# Minibinder variants against the exodeoxyribonuclease VII small subunit

The target is the exodeoxyribonuclease VII small subunit from Bacteroidota.

Target sequence: MPRLKEIGIFMDAQQVEALSYSQALQALDDIVAQLEEGKVDFDSIKPLVQEADLLLRHCQALLTGTQHDVDTIAAQWKVLLEGEPEQAD

Starting binder: SIKEAMNIIILIFYEIFLRLMRRLKKKAEEYIEIVSGMPDSDELEDLLSTLEGLLRKVKAEEEIVEEQIEEAEEEA

Structure prediction before any mutation:
């Protein structure tokens, strides 16, 4: 089973920016796991580190956006709950 | 409340990210040590600079995320 990193395929900035938070975390976990296994070719260390850097930045941006989205959703739910009379059955 | 429930979800996201950053930080430090022990070359200096750059970013992001976690816990 070929691994993309083993054949020298790494994501660029545009590909990273298209990832969801879950996808970005998975990609970063894959890099960290490869580094932890100690089977990484020396020539692959730099591009792996560069990809990890892109993923860190993307995850931070998504967390900031997620906090904003959560605040927006919570405000919407508050309006819906307060805007409709609560009726007991 | 709904705000409190959503803050807990965000806290889980921050915790997952923080744990991953700590693992990456440990590996970056290990590779910096290995590369620093090798004979100097332009290629190894470039790799070391790249690793040190990553380590600086991870440490900065770790600090930010820890503050976000603390803030979320205070609101809970």
């Amino acid at each position: 089973m070929p691994r993309l990193k083993e054949i020298g395929i790494f994501m660029d900035a545009q590909q990273v920016e298209a990832l969801s938070y879950s996808q970005a975390l998975q990609a970063l976990d894959d890099i960290v796991a490869q580094l932890e296994e100690g089977k990484v070719d020396f020539d692959s260390i730099k591009p792996l580190v560069q990809e990890a850097d892109l993923l860190l930045r993307h995850c931070q941006a998504l967390l900031t956006g997620t906090q904003h989205d959560v605040d927006t959703i919570a405000a919407q739910w508050k309006v819906l709950l307060e805007g409709e009379p609560e009726q007991a059955d | 409340s709904i705000k409190e429930a959503m803050n807990i979800i965000i806290l889980i996201f921050y915790e997952i990210f923080l744990r991953l950053m700590r693992r990456l930080k440990k590996k970056a430090e290990e590779y910096i040590e290995i590369v620093s022990g090798m004979p100097d070359s332009d290629e190894l200096e470039d790799l070391l600079s790249t690793l040190e750059g990553l380590l600086r970013k991870v440490k900065a992001e770790e600090e930010i995320v820890e503050e976000q976690i603390e803030e979320a816990e205070e609101e809970a």

All structures and outcomes here are computed predictions, not experimental measurements.

## 1. L24→E and T50→R

In the starting design, the first parent, binder L24 (helix 1) packs against target V32 and L56, and T50 (helix 2) against target K46 and V49. The pair of swaps is predicted to be strongly unfavorable. No reliable binding pose emerges. Burying a carboxylate or placing arginine beside target K46 could each be costly.

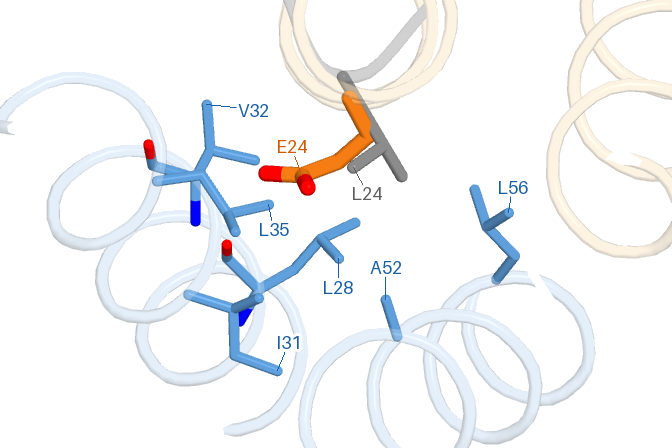
L24→E overlaid on the parent's pose near target V32, L35 and L56, with the old side chain gray, the new one orange and target residues blue. Each close-up shows one of several predicted models, with close polar atoms joined by dashes; the description keeps to bonds found in a majority of the models.

## 2. Y31→R

Binder Y31, in helix 1, rests on target L35 and I45. This variant is predicted to bind much less tightly than the parent. Its placement is uncertain, and charged arginine is probably a poor substitute for a ring on these nonpolar residues.

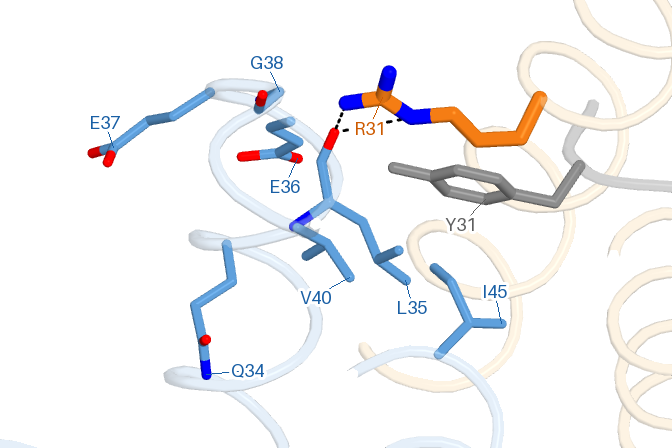
Y31→R with target L35, E36, V40 and I45.

## 3. I10→T

Binder I10, in helix 1, contacts target Q67 and V70. Variant versus parent: predicted binding is about the same. The smaller threonine only grazes both residues, suggesting that this packing contributes little.

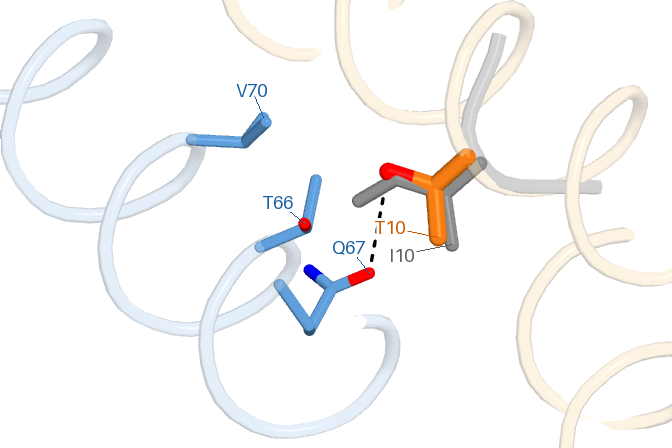
I10→T with target T66, Q67 and V70.

## 4. L44→V

Binder L44, in helix 2, leans on target F42. The swap has essentially no predicted effect. Valine hardly reaches F42, while binder K3, F17 and D46 gain packing on target A74, Q60 and K46, respectively. Either the lost contact is minor or these gains offset it.

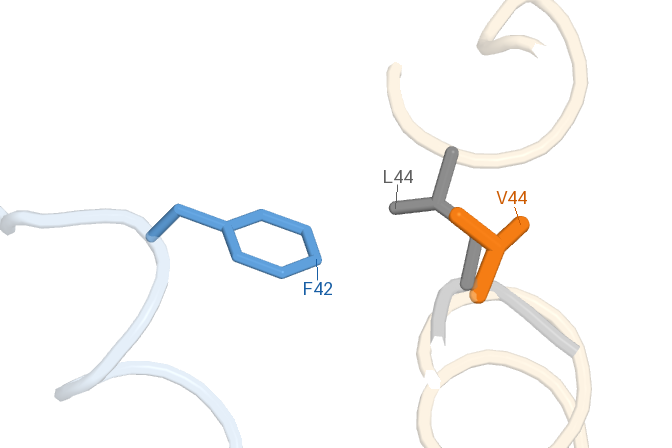
L44→V beside target F42.

## 5. N7→Q and L54→Y

Binder N7 (helix 1) brushes target Q67, and L54 (helix 2) packs against target V49 and D53. This variant is expected to bind far more weakly than the parent.

Q7 hydrogen-bonds to target Q67, binder Q68 does so to target Q60, and Y54 adds contacts with target A52 and L56. However, binder T50 loses its packing on target V49, and K57 its packing on target D53. The bulky ring may dislodge its neighbors, though neither swap is tested alone.

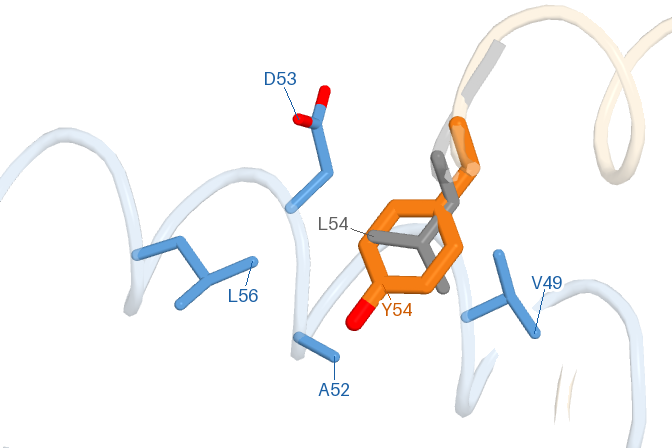
L54→Y with target V49, A52, D53 and L56.

## 6. E43→D

Binder E43, in helix 2, has no lasting contact with the target. Variant and parent come out about level in predicted binding. The aspartate makes no steady contact either, although binder F17 picks up target Q60. Shortening an unengaged side chain while keeping its charge apparently matters little.

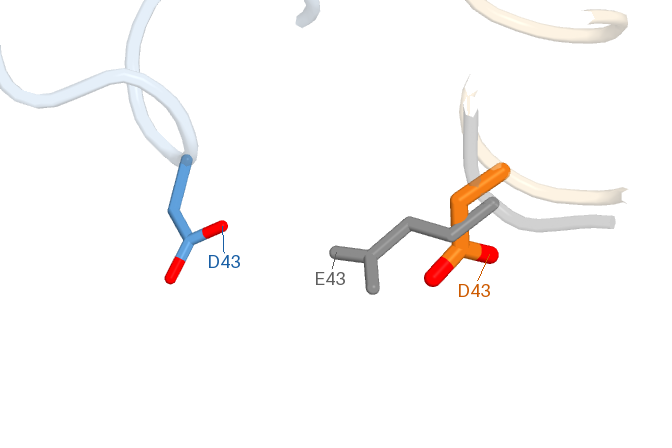
Binder E43→D near target D43.

## 7. K3→R

Binder K3, at the start of helix 1, forms a salt bridge with target D71. The swap is predicted to be neutral. Arginine keeps the bridge and adds packing on target A74, which seems too small a change to register.

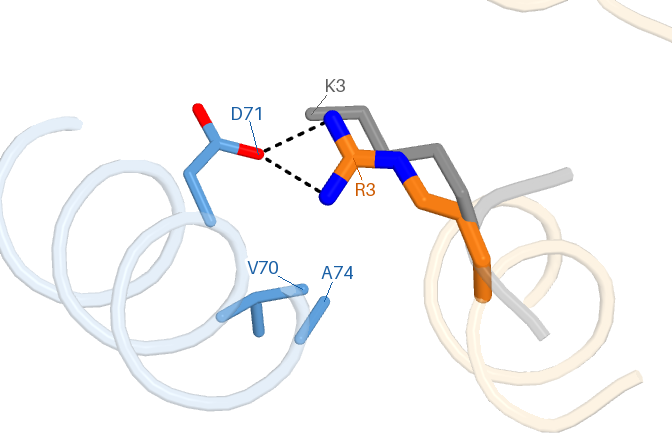
K3→R with target V70, D71 and A74.

## 8. L24→N and L54→Y

Binder L24 sits against target V32 and L56, and binder L54 against target V49 and D53. The variant is predicted to bind much less tightly than the parent. It has no dependable pose. Asparagine puts a polar amide on a nonpolar patch, but Y54 also features in variant 5, so either swap could be responsible.

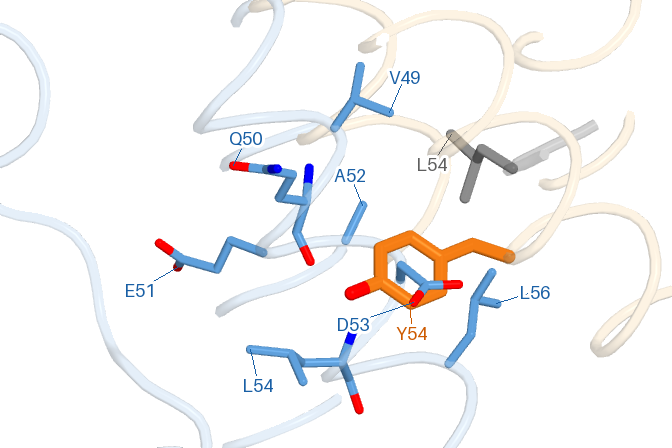
L54→Y overlaid on the parent's pose near target V49, A52, D53 and L56.

## 9. Y31→V

Binder Y31 covers target L35 and I45. Set against the parent, the variant is far weaker in predicted binding. The model cannot place it with confidence. Valine is nonpolar but short, so the position probably needs reach as well as hydrophobicity.

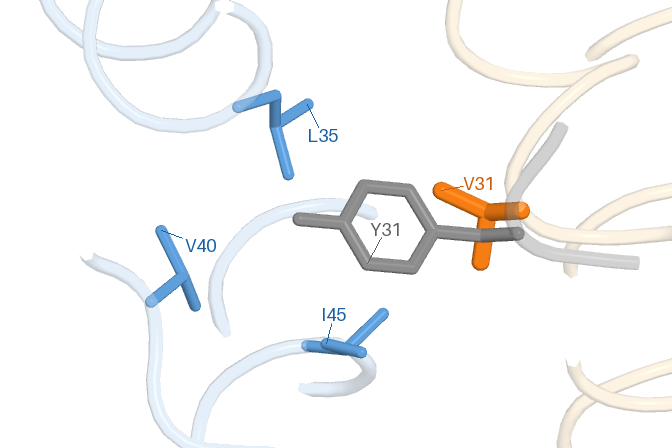
Y31→V with target L35, V40 and I45.

## 10. L20→D

Binder L20, midway along helix 1, packs against target L28, D29 and V32. The predicted effect is strongly unfavorable. Aspartate still touches L28 and D29 but loses V32, and the pose shifts. Its negative charge lies close to that of D29, making repulsion a likely cause.

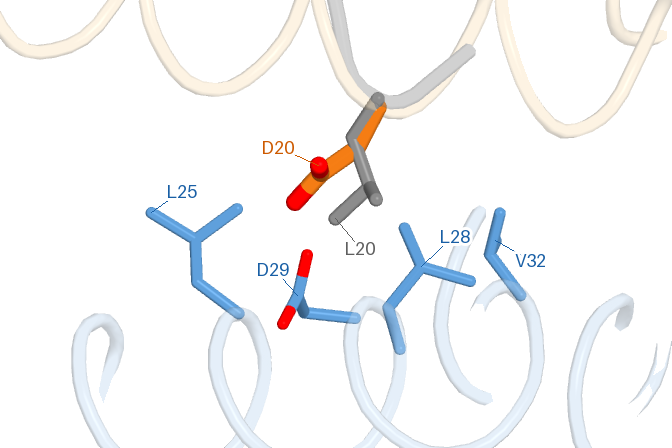
L20→D with target L25, L28, D29 and V32.

## 11. L20→V

The same binder leucine, lying on target L28, D29 and V32, now becomes valine. This variant is predicted to bind more tightly and becomes the parent. V20 keeps L28 and D29 and trades V32 for target L25. A compact, uncharged side chain may fit this spot more comfortably.

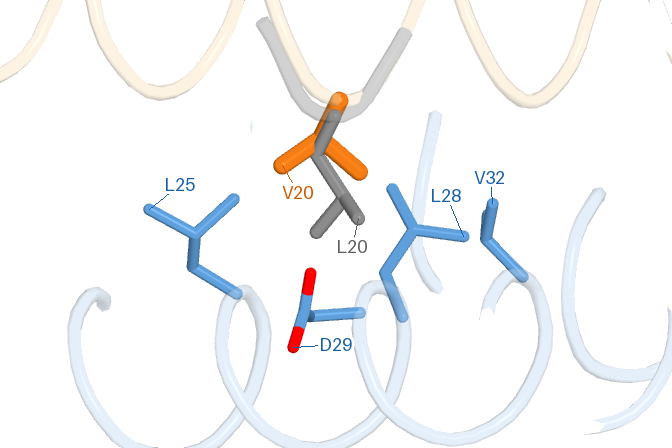
L20→V with target L25, L28, D29 and V32.

## 12. Y31→Q

Binder Y31 packs against target L35 and I45. Compared with the new parent, the variant is expected to bind much more weakly. Glutamine scarcely meets either residue. Together with the arginine and valine results, this suggests that the broad face of the ring matters.

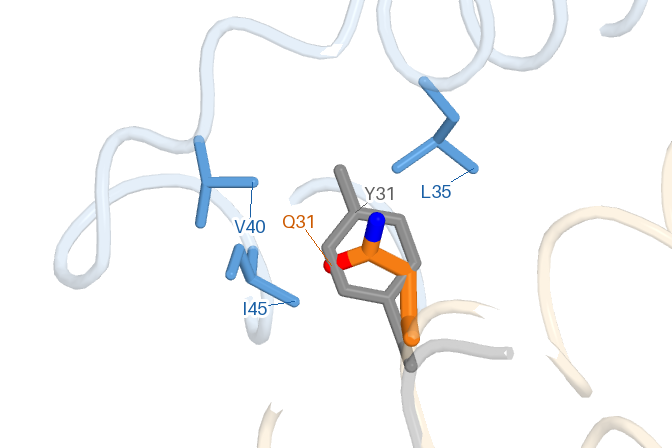
Y31→Q with target L35, V40 and I45.

## 13. Y31→L and L54→K

Binder Y31 contacts target L35 and I45, while binder L54 lies along target V49 and D53. In the prediction, the pair is highly unfavorable. No trustworthy pose is found. Losing the ring fits the earlier results at position 31, but a charge beside target V49 may also hurt, so leucine cannot be judged separately.

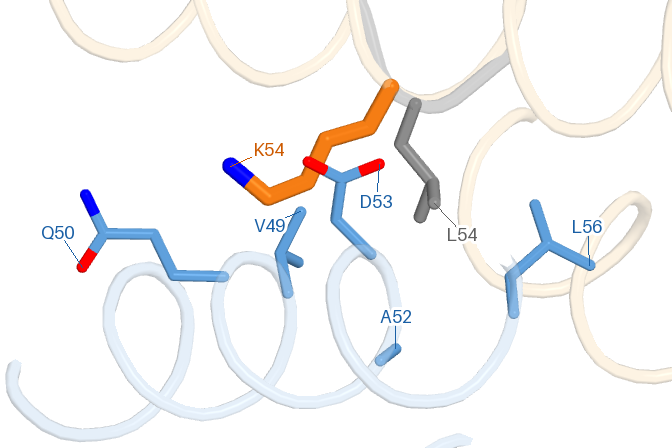
L54→K overlaid on the parent's pose near target V49, D53 and L56.

## 14. K27→V

Binder K27, in helix 1, packs against target L35 and E36 without forming a salt bridge. The variant is predicted to bind more tightly than the parent, and the swap is carried forward.

Valine keeps both contacts, and binder Y31, one turn away, gains a hydrogen bond to the backbone of target L35. The smaller, nonpolar side chain may suit L35 and let the tyrosine settle.

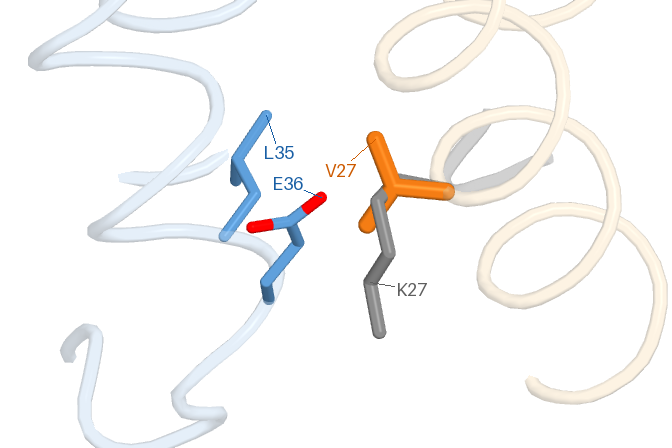
K27→V with target L35 and E36.

## 15. L51→I

Binder L51, in helix 2, touches target V49. Variant versus parent: the two are predicted to bind about equally. Isoleucine makes the same contact, so the position of the branch seems unimportant. The parent keeps L51.

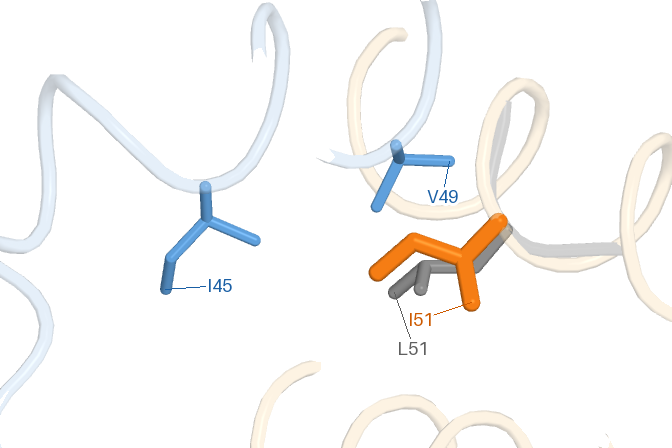
L51→I with target I45 and V49.

## 16. Y14→D

Binder Y14, in helix 1, rests on target L63. The swap is computed to be unfavorable. Aspartate still touches L63, but binder F13 loses both that residue and its backbone hydrogen bond to target Y21. Binder F17 exchanges target Q60 for L25. A small charged group on L63 probably unsettles this stretch of helix.

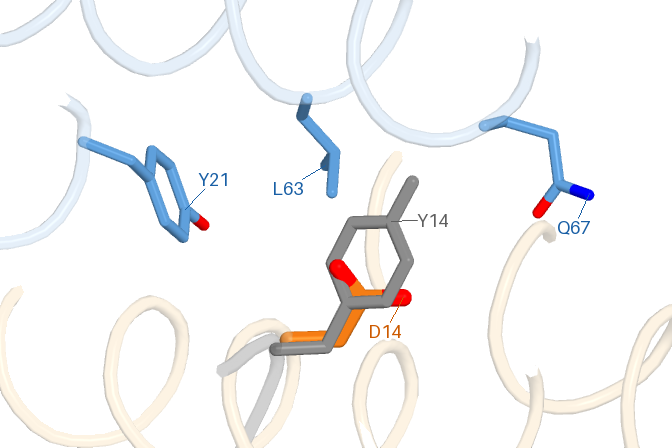
Y14→D with target Y21, L63 and Q67.

## 17. F17→L and V27→K

Binder F17, in helix 1, spans target L56, C59, Q60 and L63, and binder V27 meets target L35 and E36. This variant is predicted to bind less tightly than the parent.

L17 retains only C59. K27 keeps the valine's contacts, but binder Y31 loses its hydrogen bond to target L35. Binder E43 also no longer lies near the like charge of target D43. Restoring lysine undoes the swap from variant 14, so the smaller side chain at 17 need not account for the decline.

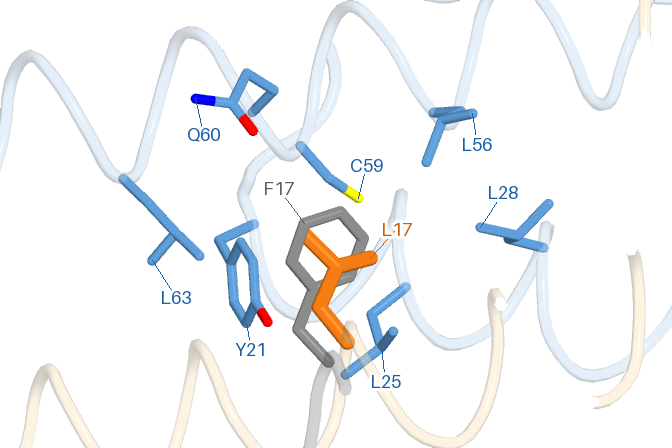
F17→L with target L56, C59, Q60 and L63.

## 18. K3→I and F13→M

In the current parent, binder K3 has no steady target contact. Binder F13, also in helix 1, packs against target Y21 and L63 and makes a backbone hydrogen bond to Y21. Against the parent, this variant is predicted to bind more tightly, and both swaps are kept.

M13 preserves the phenylalanine's contacts, while I3 packs against target I73, A74 and W77. That new hydrophobic patch is a plausible explanation, but the two contributions are not separated.

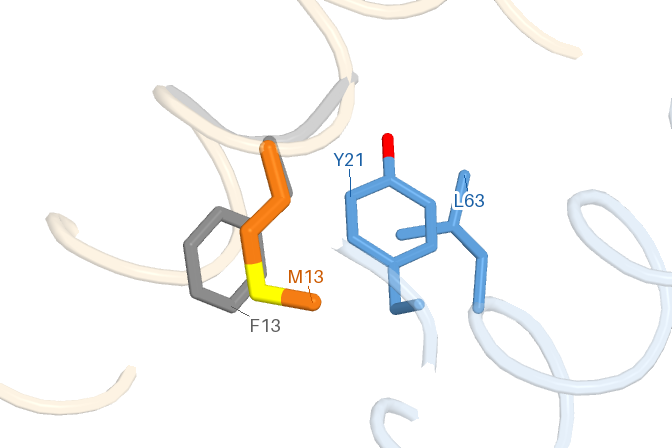
F13→M with target Y21 and L63.

## The final design and what the target wants

Variant 18 is the best design overall, carrying K3→I, F13→M, L20→V and K27→V. It is predicted to bind far more tightly than the starting design, with a confidently modelled interface.

Final binder: SIIEAMNIIILIMYEIFLRVMRRLKKVAEEYIEIVSGMPDSDELEDLLSTLEGLLRKVKAEEEIVEEQIEEAEEEA

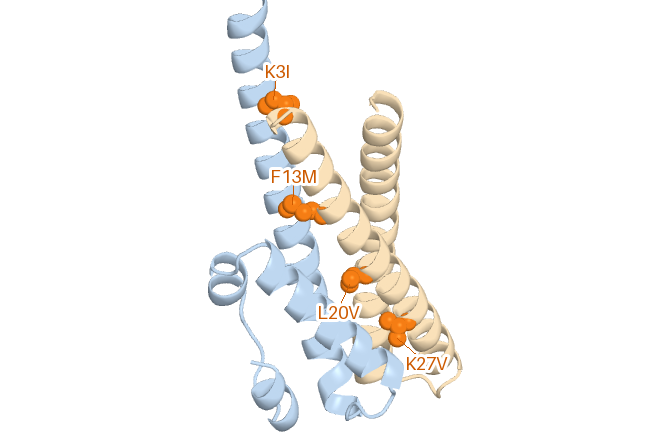
The final complex, with the target pale blue, the binder pale orange and side chains that differ from the start as orange spheres.

The predictions favor a largely nonpolar face along binder helix 1. The clearest preference is for Y31 over target L35 and I45, where every lone replacement tried fares far worse. Compact valines suit position 20, against target L25, L28 and D29, and position 27, against target L35 and E36. Y14 is preferred to aspartate on target L63.

Evidence from paired swaps is less certain. It is consistent with isoleucine at 3 against target I73, A74 and W77, methionine at 13 against target Y21, phenylalanine at 17 across target L56 to L63, and leucines at 24 and 54 against target V32 and V49, respectively. Binder positions 10, 43, 44 and 51 tolerate the modest changes tried. The salt bridges from binder R23 to target D29 and E36, binder D46 to target K46, and binder K57 to target D53 persist but are untested.

The predictions argue against placing an acid beside target D29, putting charged or polar groups on the nonpolar patches at binder positions 14 and 24, removing the ring at 31 and, more tentatively, introducing a bulky or charged side chain at 54.